Mutating a nanobody against a Phocaeicola plebeius tetratricopeptide repeat protein

The target is a tetratricopeptide repeat protein from Phocaeicola plebeius, or possibly one domain of it: MDKVFACFSDAAKSGVLEAQYELVVCYRCGEGTEQDIRTAMYWYEKAADQGYLQAYQNMGIVYQNGLGDVPIDYDKAFICFKKAAEEESPDAYFCVGNCYLNGLGVDKNVKEAAAWFKKAAEKGEPDSMFHLAWMYQEGIGVEKNDELSEDYLYKAVKAGWEPAIKIMEEKD

The starting nanobody, numbered sequentially along the chain rather than by an antibody scheme, is: QVQLVESGGGLVQAEGSLRLSCLVSGDISGIGMGGWYRQAPGKQREFVARISWKGYAYYADSVRGRFTISKDNSKKTLYLQMGSLQPEDTAVYYCRLWSRRTYWGQGTQVTVSS

Structure prediction before any mutation:
């Protein structure tokens, strides 16, 4: 048993938020303890109960994809993403939009999807920009608009790869 | 210049499977959003599947549960795994790439016989 893990475990049980999040990493990745996704979910929830709503983003991903012996549950995933969106997280906004686009845990609604993607895109989230580019290109959930589509495509590439492109250019 | 080359098409019996590949070559940063479209004789080109920059997949209702889109950024390759194929899936399949610009492949024929 890792002594660092034992300290995190004791502090987490005493309500220390940062320790609760470190325990999630330990259990999710099997660091200092055996991997245990259900126990990681427990500590995500404890952190969320203390107002750390970003934990809901990560719980939503687990429920949407399934991990370990935690099965796929689209209803719980949607609830989690909605709670994470209360912190105005661009990643959470994208995930809510994706749920509406594909009917995951909520009735399919392309207009709602576009609205959520716009909120995420305003905060620089690249997948929402790619989705809006596609949606404006096809007239899905929005009125077809090729100019807006091309603008979102440009923004998506810039937001997604700008730092990596700069690093590669500097090596030349 | 960016070039998209599809492969893996052909003739297959109903209920059969095929895996389409789309190799991306040329000067691009990577696969942004990728997609597959198809065009049956006498019909408009239609959406089949799309995969997001982060890897989330989306499907037309007609193929959901039977087709799987994926990508491998290290190989710059987009895939479409097609299962439970029916004669109605017969079409030319095109890959599409959203990166700095939108790119189309030349298409690969898929023919599903009864």
């Amino acid at each position: 048993m890792d002594k660092v893990f034992a300290c995190f475990s004791d502090a987490a049980k005493s309500g220390v938020l940062e320790a609760q999040y470190e325990l999630v990493v330990c259990y999710r990745c099997g660091e200092g303890t055996e991997q245990d996704i259900r126990t990681a979910m427990y500590w995500y929830e404890k952190a969320a109960d203390q107002g750390y709503l970003q934990a809901y983003q990560n719980m939503g991903i687990v429920y949407q994809n399934g991990l370990g012996d935690v099965p796929i549950d689209y209803d719980k995933a949607f609830i989690c993403f909605k709670k994470a969106a209360e912190e105005e997280s661009p990643d959470a906004y994208f995930c809510v939009g994706n749920c509406y686009l594909n009917g995951l845990g909520v009735d399919k609604n392309v207009k709602e999807a576009a609205a959520w993607f716009k909120k995420a895109a305003e905060k620089g989230e690249p997948d929402s920009m790619f989705h809006l580019a596609w949606m404006y290109q096809e007239g899905i959930g929005v009125e077809k608009n090729d100019e807006l589509s091309e603008d979102y495509l440009y923004k998506a590439v810039k937001a997604g790869w700008e730092p990596a492109i700069k690093i590669m250019e500097e090596k030349d | 210049q960016v070039q998209l080359v599809e492969s893996g098409g052909g003739l297959v019996q109903a209920e059969g499977s095929l895996r389409l590949s789309c190799l991306v070559s040329g000067d691009i940063s990577g696969i942004g959003m990728g997609g597959w479209y198809r065009q049956a004789p006498g019909k408009q080109r239609e959406f089949v599947a799309r995969i997001s920059w982060k890897g989330y997949a989306y499907y037309a209702d007609s193929v959901r549960g039977r087709f799987t889109i994926s990508k491998d950024n290290s190989k710059k390759t987009l895939y479409l795994q097609m299962g439970s194929l029916q004669p109605e899936d017969t079409a030319v399949y095109y890959c599409r790439l959203w990166s700095r610009r939108t790119y189309w492949g030349q298409g690969t024929q898929v023919t599903v016989s009864s």

All the structures and binding outcomes here come from computation, and none has been measured.

The first round makes M33->Y in the nanobody's CDR1, W53->Y in CDR2 and S99->I in CDR3, and the variant is predicted to bind more weakly than the starting design. Neither molecule settles reliably on the target, so there are no contacts to explain the difference. The starting design remains the current lead.

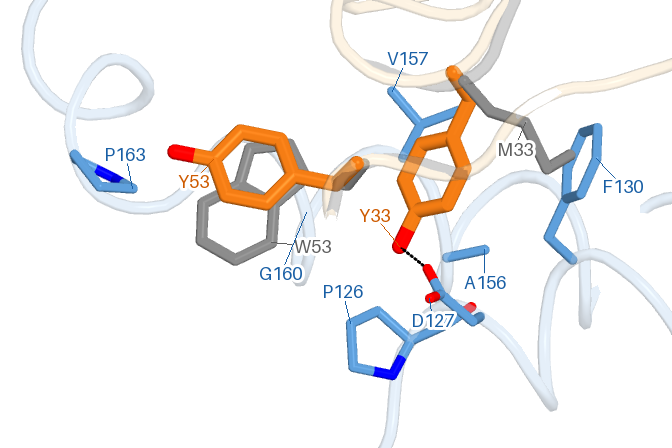
M33->Y and W53->Y are shown near target P126, D127 and F130, with the old binder laid onto the new pose, old side chains gray, new ones orange and target residues blue. These views use one predicted model apiece and draw its polar contacts as dashes; some don't hold up in repeat predictions, and the text doesn't count them.

Round two tries R50->F in CDR2 with R96->Y and R101->K in CDR3. Predicted binding is weaker. Two positive charges give way to aromatic rings, but the placement stays too uncertain to say what either ring meets.

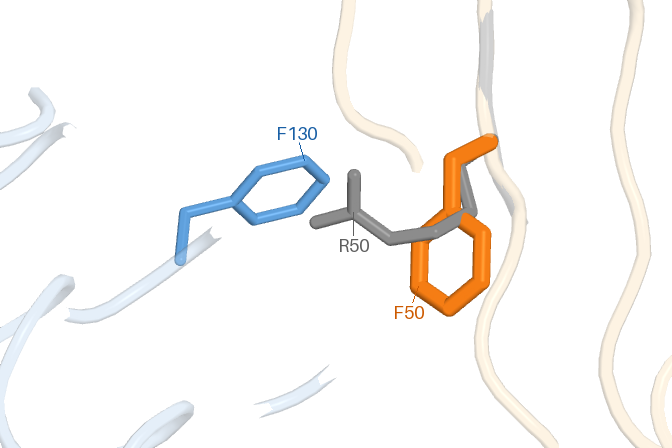
R50->F is shown with target F130, the old binder laid onto the new pose.

With I31->V and M33->W in CDR1 and K54->R in CDR2, the nanobody is predicted to bind more weakly. Two of these swaps are conservative and the tryptophan adds considerable bulk, though without a trustworthy pose none can be blamed.

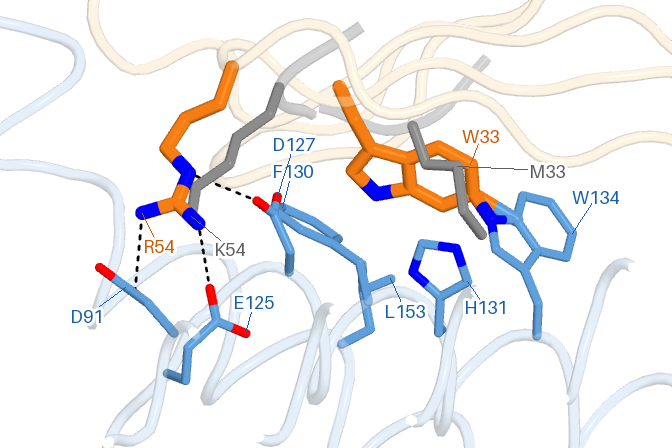
K54->R and M33->W appear with target D91, E125, D127, F130 and W134.

Next come S52->I, S99->R and T102->Q, which give weaker predicted binding. Each replaces a small hydroxyl side chain with something larger, and no dependable interface emerges.

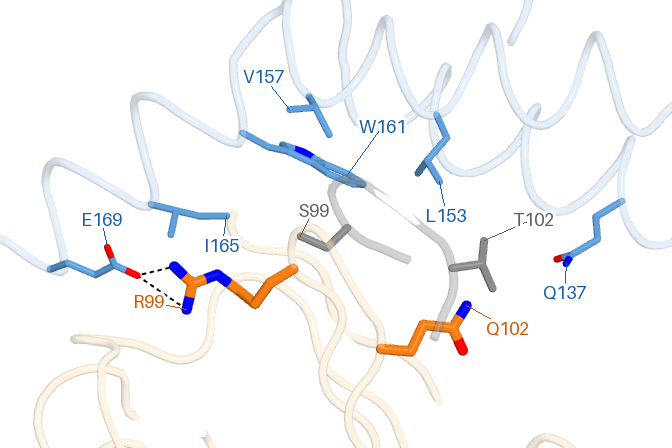
S99->R and T102->Q appear with target Q137, L153, V157 and W161.

Round five combines G32->Y, W53->Y and S99->G, one in each CDR. The variant is expected to bind more weakly, and its uncertain position on the target leaves the reason open.

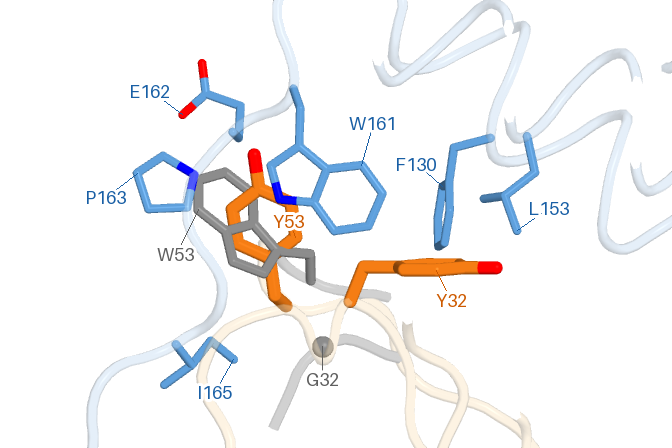
W53->Y and G32->Y are shown with target F130, L153 and W161, the old binder laid onto the new pose.

R50->L, S52->T and R100->G together are predicted to weaken binding. Shedding two arginines in this combination yields no convincing pose, and the starting design is still the current lead.

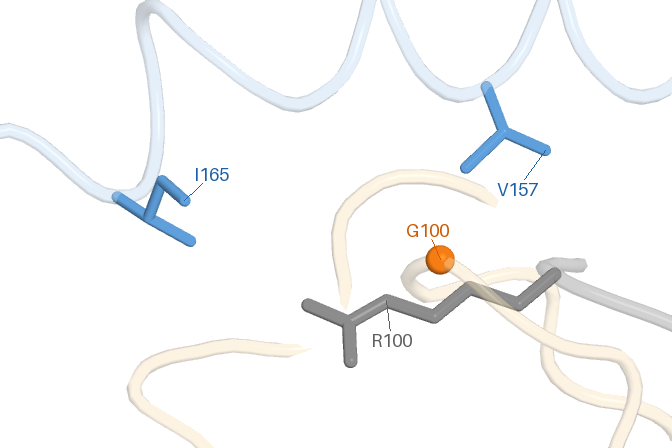
R100->G appears with target V157 and I165.

Round seven makes R50->I and W53->I, both in CDR2, and the nanobody is predicted to bind much more tightly. A well-defined complex now appears. The binder's I50 rests against the target's W134, while I53 nestles among target P126, D127, F130 and W161 and hydrogen bonds to D127 through its backbone. Compact hydrophobic side chains plausibly suit these ring-rich surfaces better than a long charged arginine and a broad tryptophan. Earlier variants with phenylalanine or leucine at 50, or tyrosine at 53, found no such pose, although they carried other mutations too. The two isoleucines share the credit, and this becomes the current lead.

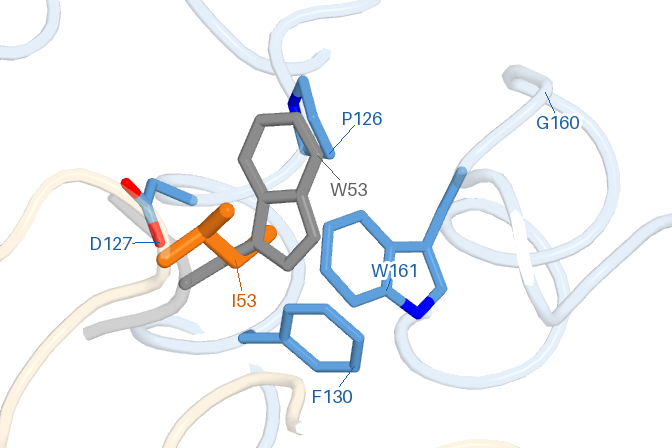
W53->I appears with target P126, D127, F130, G160 and W161.

Y58->L in CDR2 and R100->L in CDR3 give a variant predicted to bind more weakly than the current lead. The binder's Y58 lies against target L101, K108 and W134 and hydrogen bonds to K108. Leucine keeps L101 and W134 but, lacking a hydroxyl, cannot make that bond. At binder position 100, contact with target V157 survives while I167 is traded for M168. The framework's Y37 also loses its packing against target E138. The missing hydrogen bond may contribute, but it is not tested alone.

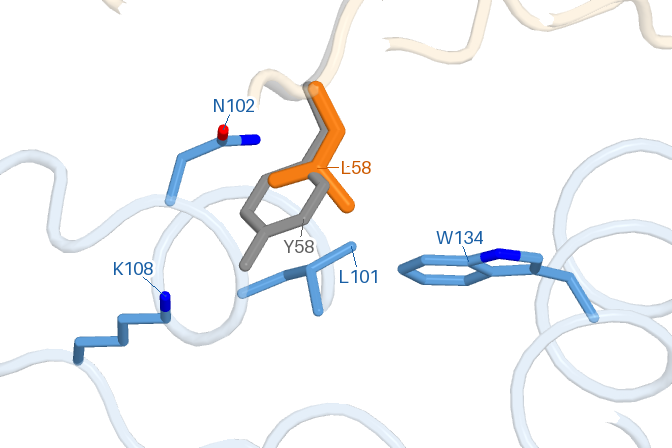
Y58->L appears with target L101, N102, K108 and W134.

Round nine introduces G32->T, Y58->K and R100->H. Binding is predicted to be much weaker. The defined pose disappears, along with the contacts of the binder's Y58 and R100 and the light touch of G32 on target F130 and W161. A lysine at 58 would bring positive charge close to the target's K108, which is one possible cause.

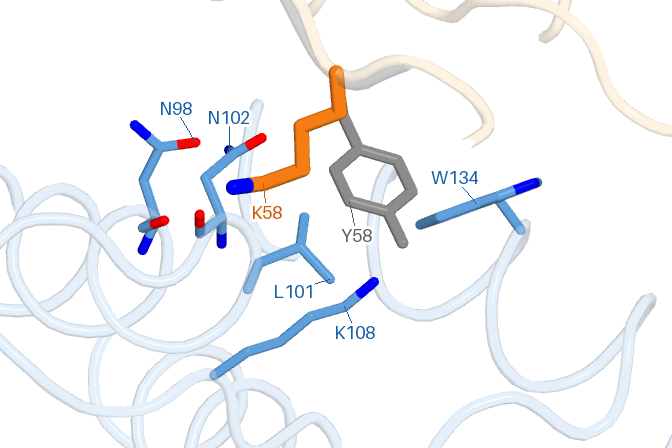
Y58->K is shown with target L101, K108 and W134, the variant laid onto the earlier design's pose.

The combination I53->S, K54->R and S99->G is predicted to bind more weakly. Serine at 53 still hydrogen bonds to target D127 but gives up the isoleucine's packing against P126, F130 and W161, and the binder's S52 loses its own bond to D127. Arginine at 54 keeps the lysine's salt bridges with target D91 and E125 and adds one with D127, in place of a backbone hydrogen bond. Position 99 stays marginal. I read this as a sign that extra charge pairing does not make up for lost hydrophobic contact at 53.

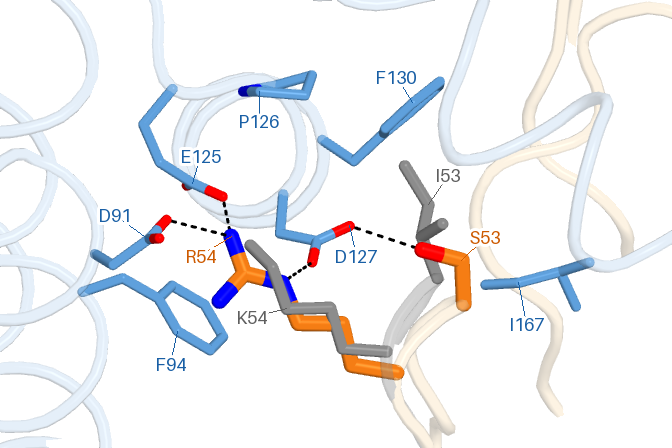
K54->R and I53->S appear with target D91, E125, P126, D127 and F130.

G32->D in CDR1 and T102->D in CDR3 make predicted binding much weaker. The binder's G32 only grazes target F130 and W161, whereas the aspartate presses against F130. At binder position 102, a faint contact with target Q137 remains and one with L153 goes. Holding a carboxylate against a phenyl ring probably costs hydration with little in return, though these small contact changes hardly explain so large a drop.

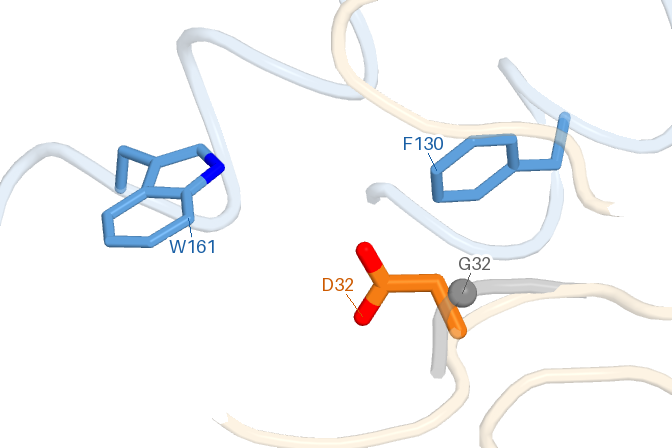
G32->D appears with target F130 and W161.

Round twelve makes I50->R, S99->A and R101->G, and the result is predicted to bind much more weakly. The restored arginine leaves target W134 to lie against H131 and hydrogen bond with it. The binder's Y58 loses its packing against target K108, and W98 its packing against L153. Alanine at 99 gains contact with target W161, while binder position 101 brushes L153 as before. This fits the idea that isoleucine at 50 helps seat the nanobody, although the CDR3 mutations could also contribute.

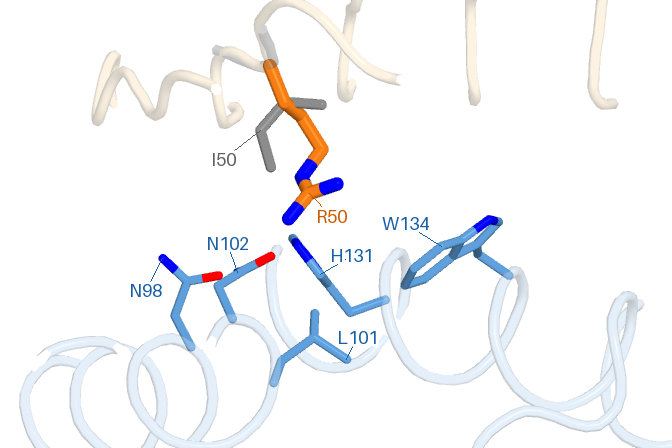
I50->R is shown with target H131 and W134, the old binder laid onto the new pose.

With Y58->T and W98->Y, the nanobody is predicted to bind about as tightly as the current lead. Threonine at 58 keeps target L101 and lets go of K108 and W134, but it meets N102 and hydrogen bonds there. Tyrosine at 98 covers target F130, W134 and L153 as the tryptophan does, without the hydrogen bond to Q137. Both swaps may be neutral, or they may offset each other. Neither is carried forward from this round.

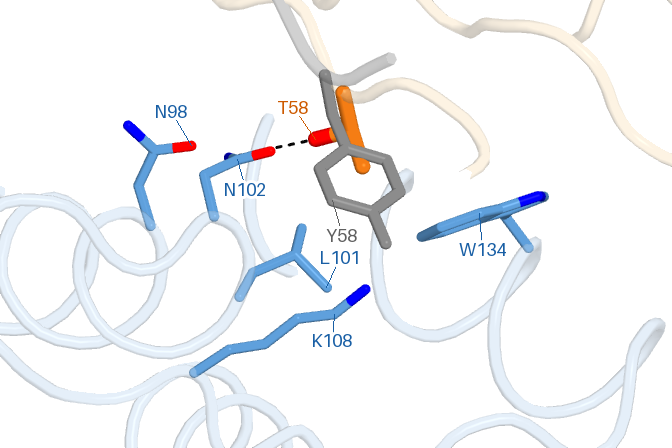
Y58->T appears with target L101, N102, K108 and W134.

Round fourteen brings D27->S in CDR1 with Y58->W and Y59->F in CDR2. Much weaker binding is predicted, and the complex loses its definition. In the current lead, the binder's D27 forms a salt bridge with target K166, Y58 hydrogen bonds to K108, and Y59 has no steady partner. Losing the salt bridge or forcing a larger ring into position 58 could each be responsible.

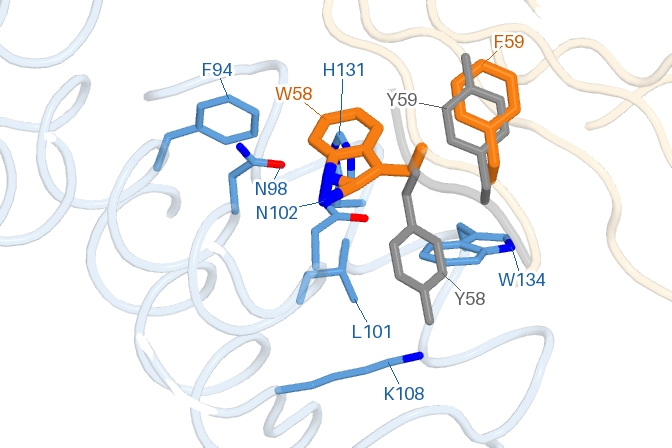
Y58->W and Y59->F appear with target L101, N102, K108 and W134.

The variant carrying I31->T, S52->K and I53->F is predicted to bind much more weakly. It cannot be placed with any certainty. The binder's I31 only skims target W161 in the current lead, but S52 and I53 both hydrogen bond to D127 and sit snugly against it. Lysine might look like a good partner for that aspartate, yet lysine and phenylalanine together are probably too bulky here.

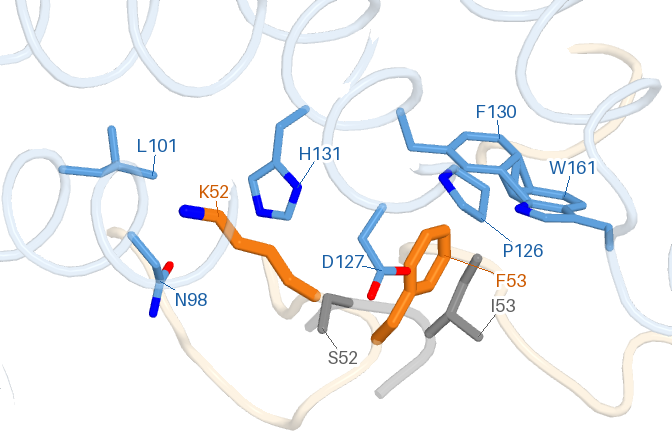
I53->F and S52->K appear with target P126, D127, F130 and W161.

Round sixteen combines Y58->T, S99->K and R100->D, and the nanobody is predicted to bind more tightly. Threonine again lies against target L101 and N102, exchanging the tyrosine's hydrogen bond to K108 for one to N102. Lysine at 99 touches the target as lightly as serine does, near F130 and L153. Aspartate at 100 gives up the arginine's packing against target V157 and I167 and merely brushes L153 and V157. These contacts do not clearly explain the gain, and T58 has already appeared in a variant with no net change. All three mutations pass into the new current lead.

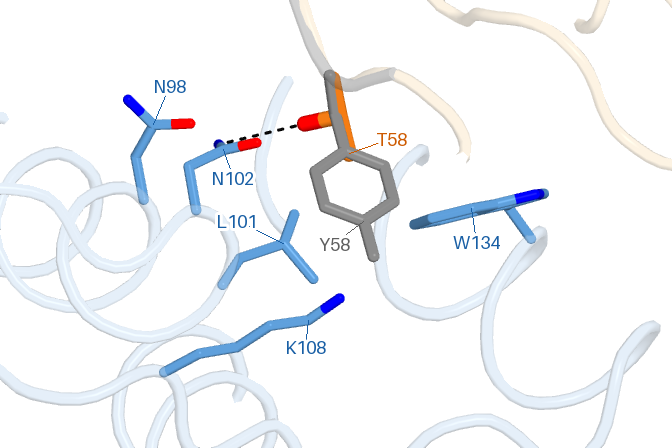
Y58->T appears with target N98, L101, N102 and K108.

G32->Y, A57->T and K99->Y are then added, and predicted binding is tighter. Tyrosine at 99 replaces the lysine's glancing contacts with packing against target V157 and a hydrogen bond to W161, a good use of a ring tipped with a hydroxyl. The binder's Y32 only grazes target F130, where glycine grazed W161, and T57 lightly touches target N98 as well as N102. Nearby in CDR1, S29 now lies against target W161, and I31 against G160 and W161. In exchange, the binder's I53 loses W161, K54 its salt bridge with target E125, and D61 its salt bridge with target K108. The gain may come from CDR1 and CDR3 closing around W161, though no single mutation is isolated. All three are kept.

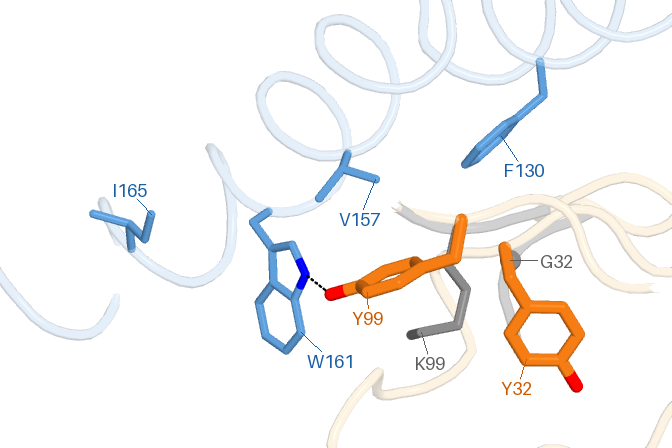
K99->Y and G32->Y appear with target F130, V157 and W161.

This design is the best of the run. It differs from the start by G32->Y, R50->I, W53->I, A57->T, Y58->T, S99->Y and R100->D, and is predicted to bind much more tightly, with a confidently modelled interface.

Its sequence is: QVQLVESGGGLVQAEGSLRLSCLVSGDISGIYMGGWYRQAPGKQREFVAIISIKGYTTYADSVRGRFTISKDNSKKTLYLQMGSLQPEDTAVYYCRLWYDRTYWGQGTQVTVSS

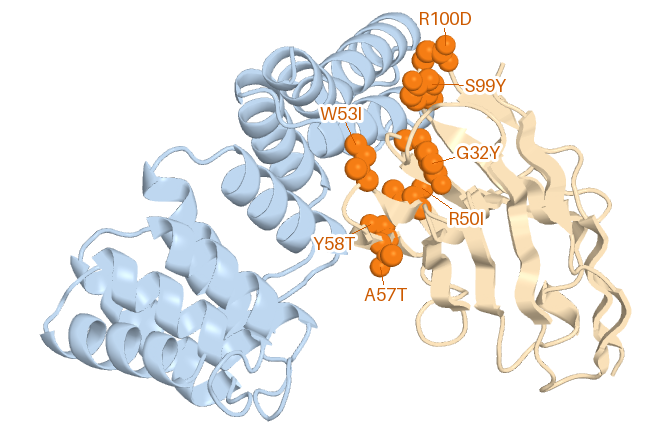
The whole final complex is shown with the target pale blue, the binder pale orange and the side chains that differ from the start as orange spheres.

The predictions favor a binder that covers the target's helical aromatics F130, W134 and W161 with hydrophobic side chains. Here that means compact isoleucines at binder positions 50 and 53, supported by M33, F47 and W98, with S29, I31 and Y99 gathered at W161. Position 98 also appears to accept tyrosine.

Around that core, the predictions favor well-placed polar groups. A small serine at binder position 52 and the backbone of 53 and 54 hydrogen bond to target D127, while K54 pairs with D91. The binder's Y37, R96 and W98 between them engage target Q137 and E138. Binder Y56 lies against target F94 and C95, and position 58 does best with a hydroxyl, from tyrosine or threonine, beside target L101.

The changes to avoid, each judged only in combination with others, are arginine at 50, extra bulk at 52 and 53, serine at 53, aspartate at 32 against target F130, and leucine, lysine or tryptophan at 58. Positive charge near target K108 also calls for caution, and the final design still holds its framework R64 close to that lysine.